The binder, an antibody Fv, covers a mostly helical surface of a HEPN domain-containing protein from Pseudomonadota, where aliphatic and aromatic side chains lie among polar and charged ones. All structures here are computed, and every verdict on binding is a prediction drawn from a modeled interface, not a measurement.

Target sequence: MDQRIQELAIKAREHWEKWLPRKTKELKDAGQFYAALHIVAVYTQAKIDEFIAKGYDKHKAEELALPLYILLEPEIQSPPPILH

Starting Fv: VH: DVQLQESGPSLVKPSQTLSLTCSVTGDSSSIKVVSWIRKFPGNRLEYMGYVFKDGSAFYNPSLKSRISITRDTSKNQYYLDLNSVTTEDTATYYCANLLGGYWGQGTLVTVSA VL: DIVLTQSPATLSVTPGNSVSLSCRASQSINTNLHWYQQKSHESPRLLIKFASSRLSGIPSRFSGSGSGTDFTLSINSVETEDFGMYFCQQLNVLPMTFGGGTKLEIK

A model of the two together, with the target as the first chain:
């Protein structure tokens, strides 16, 4: 597969496993984790290509695109719901 | 240019398996992923899932274990199987590469006794 | 699942006038929203990707804007070939979802 897509999928895996453990568990339990990594990598590369077409260099394009799908906001380890 | 085309039966009986084929022709080297989408009567669209050329697939949880999306890379064909259909599965089925904006013409599948 | 709510359900317009179609997401989807046109008996046609990026070959009278939860497709000086259904679609959270659509019809 395209090396750029592989690299993005690896970034997504590392970030999600560390910072989004519930999302990761749900996807792994469904047997869909690697397919989910692949599609977000494809969409991120498409956004990077779009920024490059607008005149950004590769580094800046990645900086703008990665937060959209891959570098998602960490899951706050929520305390258990308050059951009152 | 790339073209996608759905094929398969237009009528399926309840409890059977709906099986469709998406044929990709033209410059298919740019197509890395194929999605299946269906449109119900009343214009509601549902994303069913996707498969990559390497066979990794994602299915909408709403379809659970009823759905299988596969491919044969030597034929540039992608397949949808939907098990245990009911009349609620009556819809027009599309295969697509969403980011490229390539959609098949759609095929109406009616589920009727 | 992310719910996309499109309004109005139907929009009647005289050719030559301009319109705006709304799509609202149940949670923030950044700019990960795409717009499709579907005319009767045709497959959907991708117009705008990532909220504002018009595909090659799409007339400049189509434009998209918005981020977060509120998105707009604008059509300046509607032409007769523009009548049909318009759908928004997101990929921020799997599964991908579509809005219920807006029908653009001649007044």
């Amino acid at each position: 597969m395209d090396q750029r897509i592989q690299e993005l999928a690896i970034k997504a895996r590392e970030h999600w496993e560390k910072w989004l453990p519930r999302k990761t568990k749900e996807l792994k339990d469904a047997g869909q984790f690697y397919a989910a990594l692949h599609i977000v990598a494809v969409y991120t590369q498409a956004k990077i290509d779009e920024f490059i077409a607008k005149g950004y260099d590769k580094h800046k394009a990645e900086e703008l695109a990665l937060p959209l799908y891959i570098l998602l906001e960490p899951e706050i380890q929520s305390p258990p719901p308050i059951l009152h | 240019d790339v073209q996608l085309q759905e094929s398969g039966p237009s009528l399926v009986k309840p409890s059977q398996t709906l099986s469709l084929t998406c044929s990709v022709t033209g410059d298919s080297s740019s197509i890395k992923v194929v999605s299946w989408i269906r449109k119900f009567p009343g214009n509601r669209l549902e994303y069913m899932g996707y498969v990559f050329k390497d066979g990794s697939a994602f299915y909408n949880p709403s379809l659970k274990s009823r759905i299988s999306i596969t491919r044969d890379t030597s034929k540039n064909q992608y397949y949808l199987d939907l098990n245990s259909v009911t009349t609620e599965d009556t819809a027009t089925y599309y295969c697509a590469n969403l980011l490229g904006g390539y959609w098949g013409q759609g095929t109406l599948v009616t589920v009727s006794a | 699942d992310i719910v996309l709510t499109q309004s109005p359900a139907t929009l009647s317009v005289t050719p030559g006038n301009s319109v705006s179609l709304s799509c609202r997401a149940s949670q923030s989807i950044n700019t990960n929203l795409h717009w499709y046109q579907q005319k009767s008996h045709e497959s959907p046609r991708l117009l705008i990707k990532f909220a504002s990026s018009r595909l090659s070959g799409i007339p400049s009278r189509f434009s998209g804007s918005g981020s977060g939860t509120d998105f707009t497709l604008s059509i300046n000086s509607v032409e007769t070939e523009d009548f049909g259904m318009y759908f928004c679609q997101q990929l921020n959270v799997l599964p991908m979802t579509f809005g219920g659509g807006t029908k653009l019809e001649i007044k």

Numbering is sequential along each chain. Binder residues carry VH or VL, and unlabeled residues belong to the target. At the start, VH CDR-H2 lies over Q32, A35, H38, I39 and V42, while CDR-H3 and CDR-L3 meet around Y43. The other VL loops reach K47, E50, L68 and Y69. Each mutant is compared with the parent, the best design so far.

With VH S56A and VL S53A, affinity will probably decrease. In the parent, VH S56 in CDR-H2 rests on A35 and hydrogen bonds to H38, and VL S53 in CDR-L2 hydrogen bonds to E50. Alanine can make neither bond. The mutant has no reliable pose, and the cost cannot be divided between the two hydroxyls.

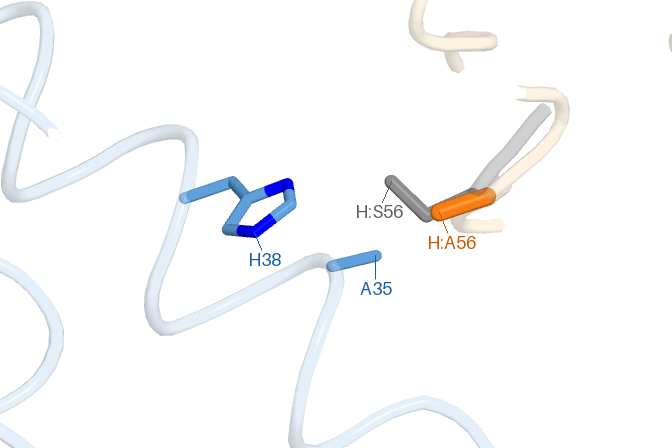
VH S56A laid onto the parent's pose beside A35 and H38, with the old side chain gray, the new one orange and target residues blue. Only one of the repeated predictions is pictured each time, with dashes for its possible hydrogen bonds; the text counts only contacts that most of the models share.

For VH F52N, VH D54L and VH Y59H, predicted affinity falls far below the parent's. Within CDR-H2, VH F52 covers H38, I39 and V42, VH D54 grazes M1 and H38, and the VH Y59 backbone bonds to Q32. Losing the phenyl ring's nonpolar cover may matter, but the model cannot place this mutant with confidence.

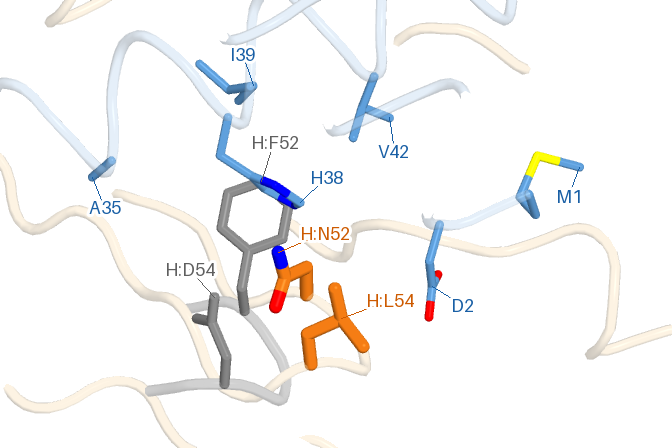
VH F52N and VH D54L with M1, D2, A35, H38, I39 and V42.

Consider VH Y50N, VH F52Y and VH A57V, which are predicted to hurt binding badly. VH Y50 lies against A35 and I39 and bonds to the A35 backbone, while VH A57 only brushes Q32 and A35. The mutant removes one ring from CDR-H2 and enlarges two other side chains. No dependable pose shows which change is responsible.

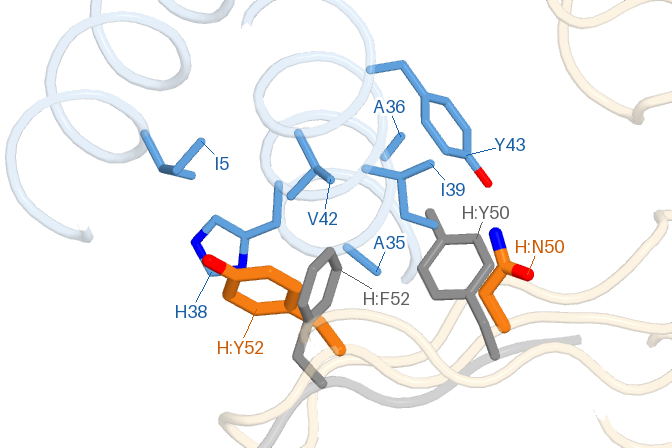
VH F52Y and VH Y50N with I5, A35, A36, H38, I39, V42 and Y43.

Given VH D54Q, VH S56T and VL L91K, affinity will probably drop sharply. Threonine keeps the hydroxyl but adds a branch near A35, and glutamine neutralizes a marginal contact. Lysine puts a positive charge where VL L91, in CDR-L3, leans on Y43. Crowding or an ill-placed charge could be at fault, though the pose is too uncertain to say.

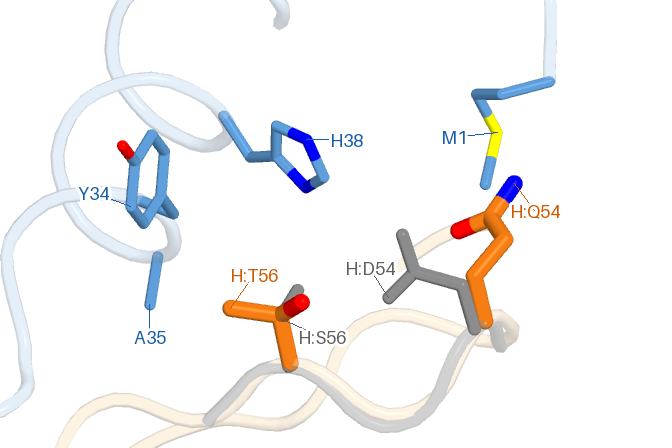
VH S56T and VH D54Q laid onto the parent's pose beside M1, Y34, A35 and H38.

The status of VH F52L, VH F58I and VH L98V is a large loss of predicted affinity. The parent sets VH F58 against Q32 and VH F52 over the I39 patch, while VH L98 in CDR-H3 hardly reaches Y43. All the replacements remain hydrophobic, yet no convincing pose emerges, which suggests that shape matters as well as nonpolar character.

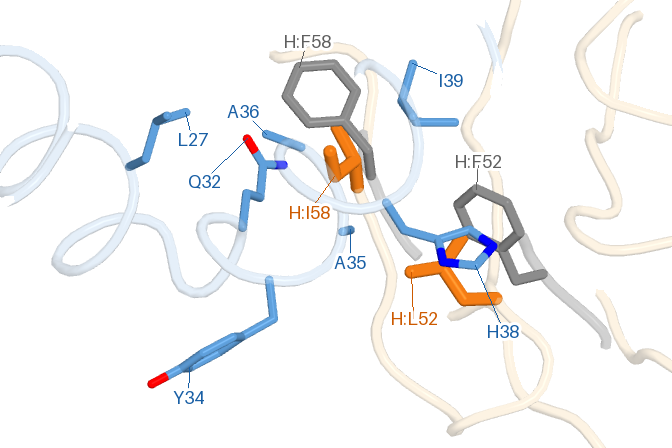
VH F52L and VH F58I with L27, Q32, Y34, A35, A36, H38 and I39.

Take VH S56D and VL L94D, which are expected to weaken binding greatly. VL L94 in CDR-L3 sits on A36 and I39, which offer a carboxylate no compensation for shedding water. The other aspartate displaces the serine that bonds to H38. Without a trustworthy pose, the cost of burying charge remains an inference.

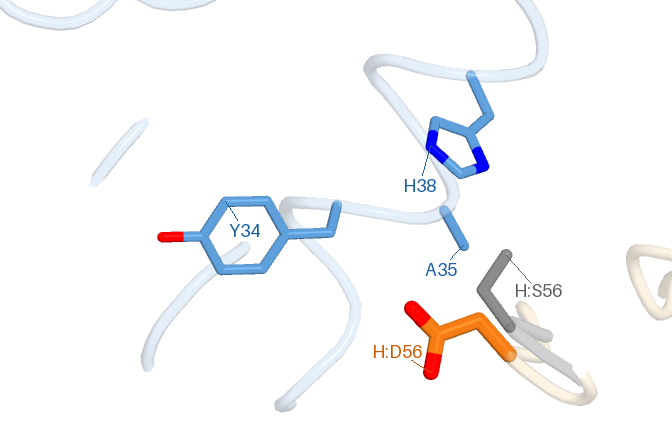
VH S56D laid onto the parent's pose beside Y34, A35 and H38.

With VH V33L, VH Y50N and VH F52S, affinity will probably rise substantially. The longer VH L33 in CDR-H1 reaches V42 as well as I39. VH N50 keeps I39 but gives up A35, and VH S52 only skims H38. Nearby, VH K32 gains V42 and VH F58 gains A35 and A36, while VH S56 leaves A35.

Removing both rings may let the neighbors settle closer while leucine takes over the nonpolar cover. VH Y50N also appears in an earlier losing mutant, so the credit belongs to the combination. This mutant becomes the parent.

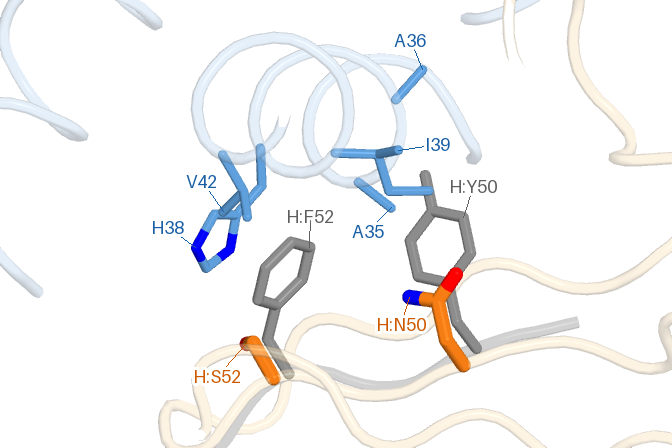
VH F52S and VH Y50N with A35, A36, H38, I39 and V42.

For VH L99M, VL L91I and VL L94V, predicted affinity is much diminished. VH L99 in CDR-H3 touches V42, Y43 and A46, and methionine lets go of V42. VL I91 barely reaches Y43 and Y69, losing the leucine's packing on the former and backbone bond to the latter. VL V94 holds I39 but not A36. These conservative changes seem to loosen the center of the interface together.

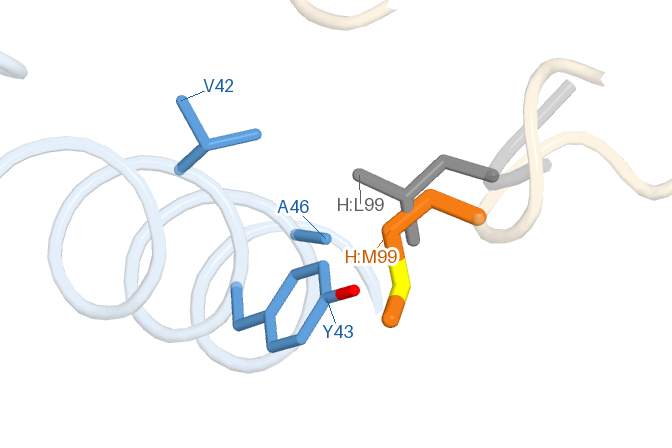
VH L99M with V42, Y43 and A46.

Turn to VH N50H, VH Y59R and VH L99N, which are predicted to harm binding severely. Histidine returns a ring to the space beside I39, arginine adds charge where the backbone bonds to Q32, and asparagine offers a polar amide to V42, Y43 and A46. Any of these could be unfavorable, and no reliable pose separates them.

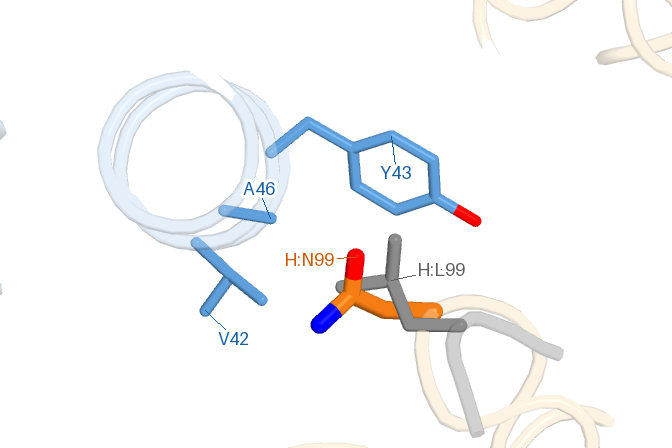
VH L99N with V42, Y43 and A46.

Given VL F50L and VL S53L, affinity will probably decline. In CDR-L2, VL F50 lies against K47 and Y69, whereas leucine keeps K47 and trades Y69 for L68. VL L53 loses the bond to E50 and just brushes K47 and K54. A new bond from VL N92 to the L68 backbone apparently fails to make up for these losses.

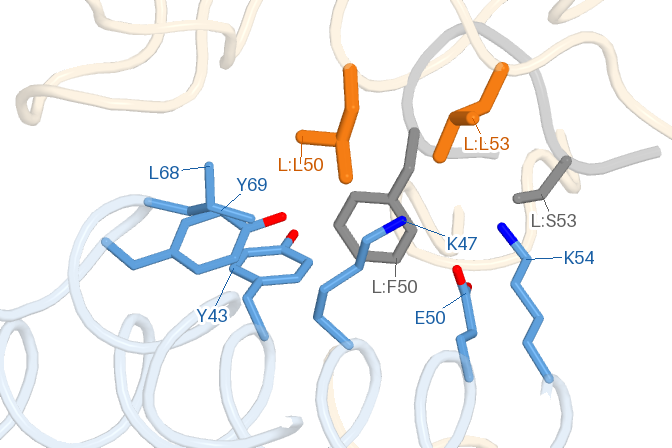
VL F50L and VL S53L with Y43, K47, E50, K54, L68 and Y69.

The status of VH Y59H, VL F50K and VL S53G is predicted affinity far below the parent's. Lysine replaces the ring on Y69 with a positive charge near K47, glycine removes the hydroxyl that meets E50, and histidine alters the residue bonded to Q32. Repulsion from K47 is plausible, but the model finds no firm pose.

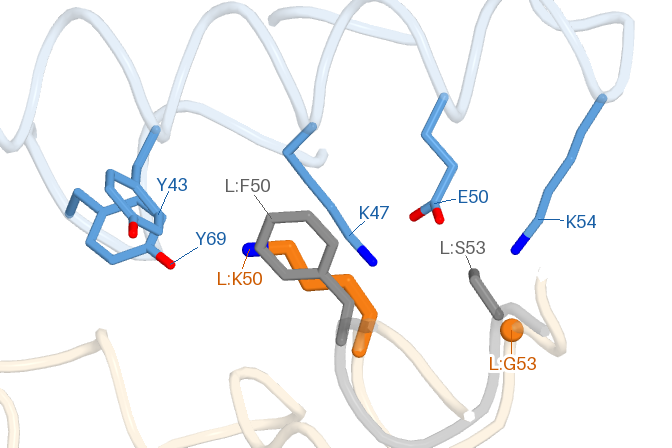
VL F50K and VL S53G laid onto the parent's pose beside Y43, K47, E50, K54 and Y69.

Consider VH L33F, VH Y59F and VL S53P, which leave predicted binding about the same. VH F33 adds H38 and Y43 to the leucine's I39 and V42. VH F59 keeps the backbone bond to Q32 and also leans on it, and VL N92 bonds to the L68 backbone. However, VL P53 loses E50 and VH F58 leaves A35. Gains and losses may cancel, so the E50 bond looks expendable in this setting. The parent stays.

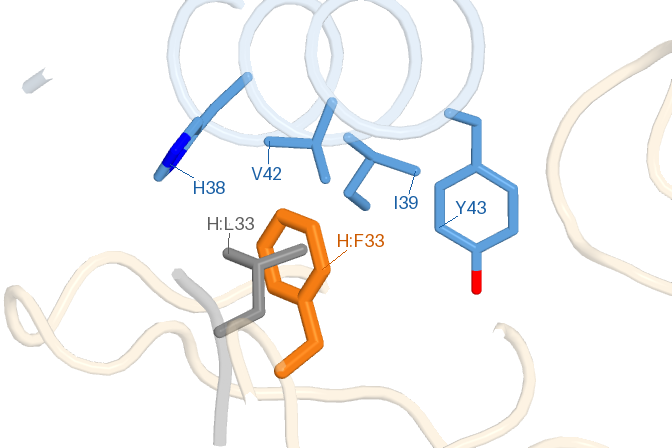
VH L33F with H38, I39, V42 and Y43.

With VH D54K and VL L91M, affinity will probably increase. VL M91 keeps Y43 and the backbone bond to Y69, and now packs against I39 and Y69 too, perhaps because its flexible chain fits between them. VH K54 merely grazes Q6 instead of M1 and H38. Elsewhere, VH K32 gains I5, VH L33 gains H38 and VL F50 gains A46. The contacts point toward methionine, though neither replacement is tested alone. Both carry forward.

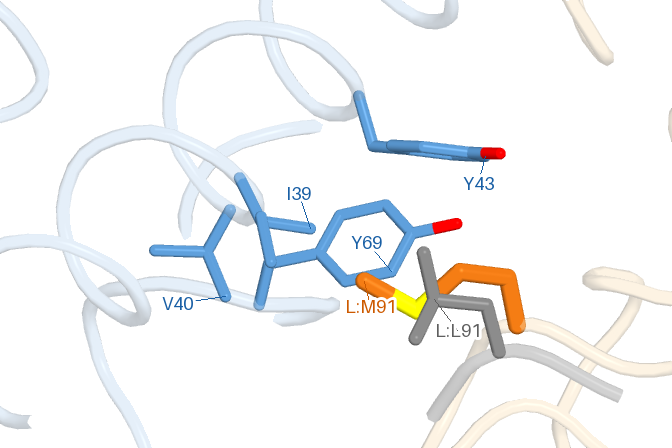
VL L91M with I39, V40, Y43 and Y69.

For VH G101D, VL I29V and VL M91E, predicted affinity improves on the parent's. Neither VH 101 in CDR-H3 nor VL 29 in CDR-L1 holds the target before or after. VL E91 gives up the methionine's packing and backbone bond, only brushing Y43, L68 and Y69, so the local contacts do not explain the gain.

The pose shifts, however. VH S52 now hydrogen bonds to H38, VH S56 rests on H38, and VH L33 trades H38 for Y43, while VH K32 leaves I5 and V42. The benefit may lie in this reseating. All three replacements enter the parent.

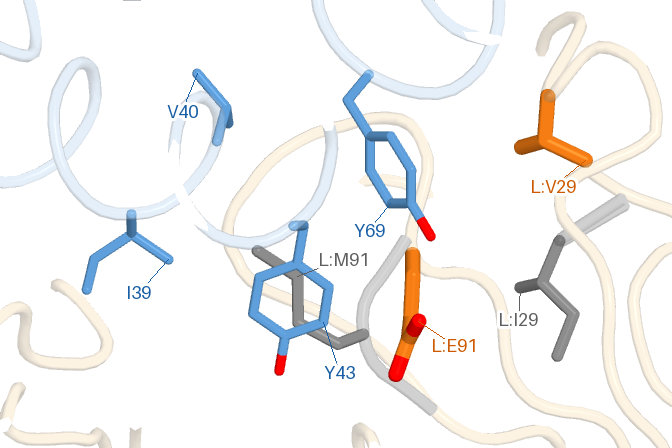
VL M91E and VL I29V with I39, V40, Y43 and Y69.

Take VL N30H, VL K49T and VL N92T, which make little difference to expected binding. VL H30 in CDR-L1 firms up a glancing contact with P67 and L68, and VL T92 preserves the bond to the L68 backbone. VL S28 gains a bond to E73, VL E91 gains one to Y69, and VL N32 settles on L68. Losing the salt bridge from framework VL K49 to E50 may offset all this. The parent stays.

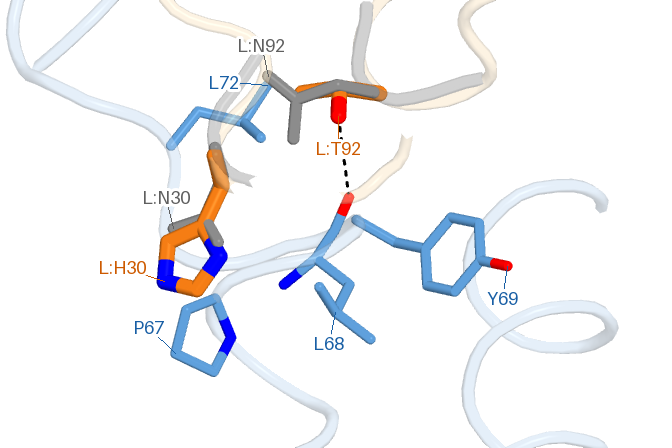
VL N92T and VL N30H with P67, L68, Y69 and L72.

The best design carries VH V33L, VH Y50N, VH F52S, VH D54K, VH G101D, VL I29V and VL L91E. Its modeled interface is confident, and its predicted binding is far better than the start's.

Final Fv: VH: DVQLQESGPSLVKPSQTLSLTCSVTGDSSSIKLVSWIRKFPGNRLEYMGNVSKKGSAFYNPSLKSRISITRDTSKNQYYLDLNSVTTEDTATYYCANLLGDYWGQGTLVTVSA VL: DIVLTQSPATLSVTPGNSVSLSCRASQSVNTNLHWYQQKSHESPRLLIKFASSRLSGIPSRFSGSGSGTDFTLSINSVETEDFGMYFCQQENVLPMTFGGGTKLEIK

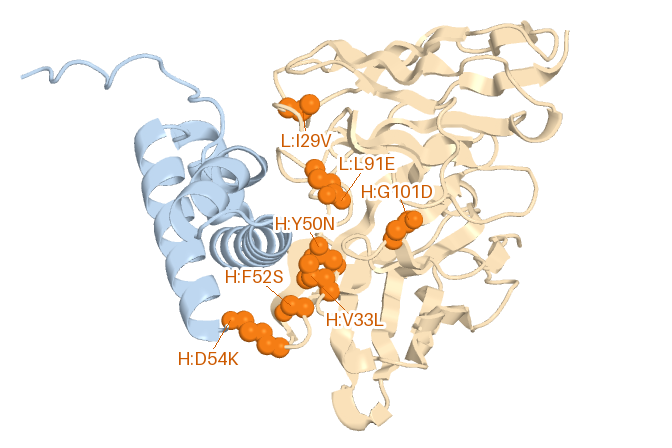
The final complex, with the target pale blue, the binder pale orange and side chains that differ from the start as orange spheres.

The predictions favor nonpolar cover over A36, I39, V40, V42 and Y43, supplied by VH L33, VL L94 and VL M96, with phenylalanine also tolerated at VH 33. Alongside that leucine, they favor small polar residues at VH 50 and VH 52, with serines at VH 52 and VH 56 meeting H38. Aromatic rings suit the flanks, where VH F58 lies on L27, Q32 and A36, and VL F50 on K47, L68 and Y69. Hydrogen bonds run from the VH Y59 backbone to Q32, from the VL L94 backbone to K23, and from VL N32 and VL N92 to the L68 backbone. VL K49 provides a positive partner for E50.

The predictions disfavor mutants that remove the ring at VH 58 or VL 50, shorten or charge VL 94, or replace VH S56 or VH L99, although that leucine is not a main contact in the final pose. VL 91 follows no simple rule, since methionine and glutamate appear in improved mutants, and lysine and isoleucine in poorer ones. Every mutant combines replacements, so these preferences are best treated as belonging to their context.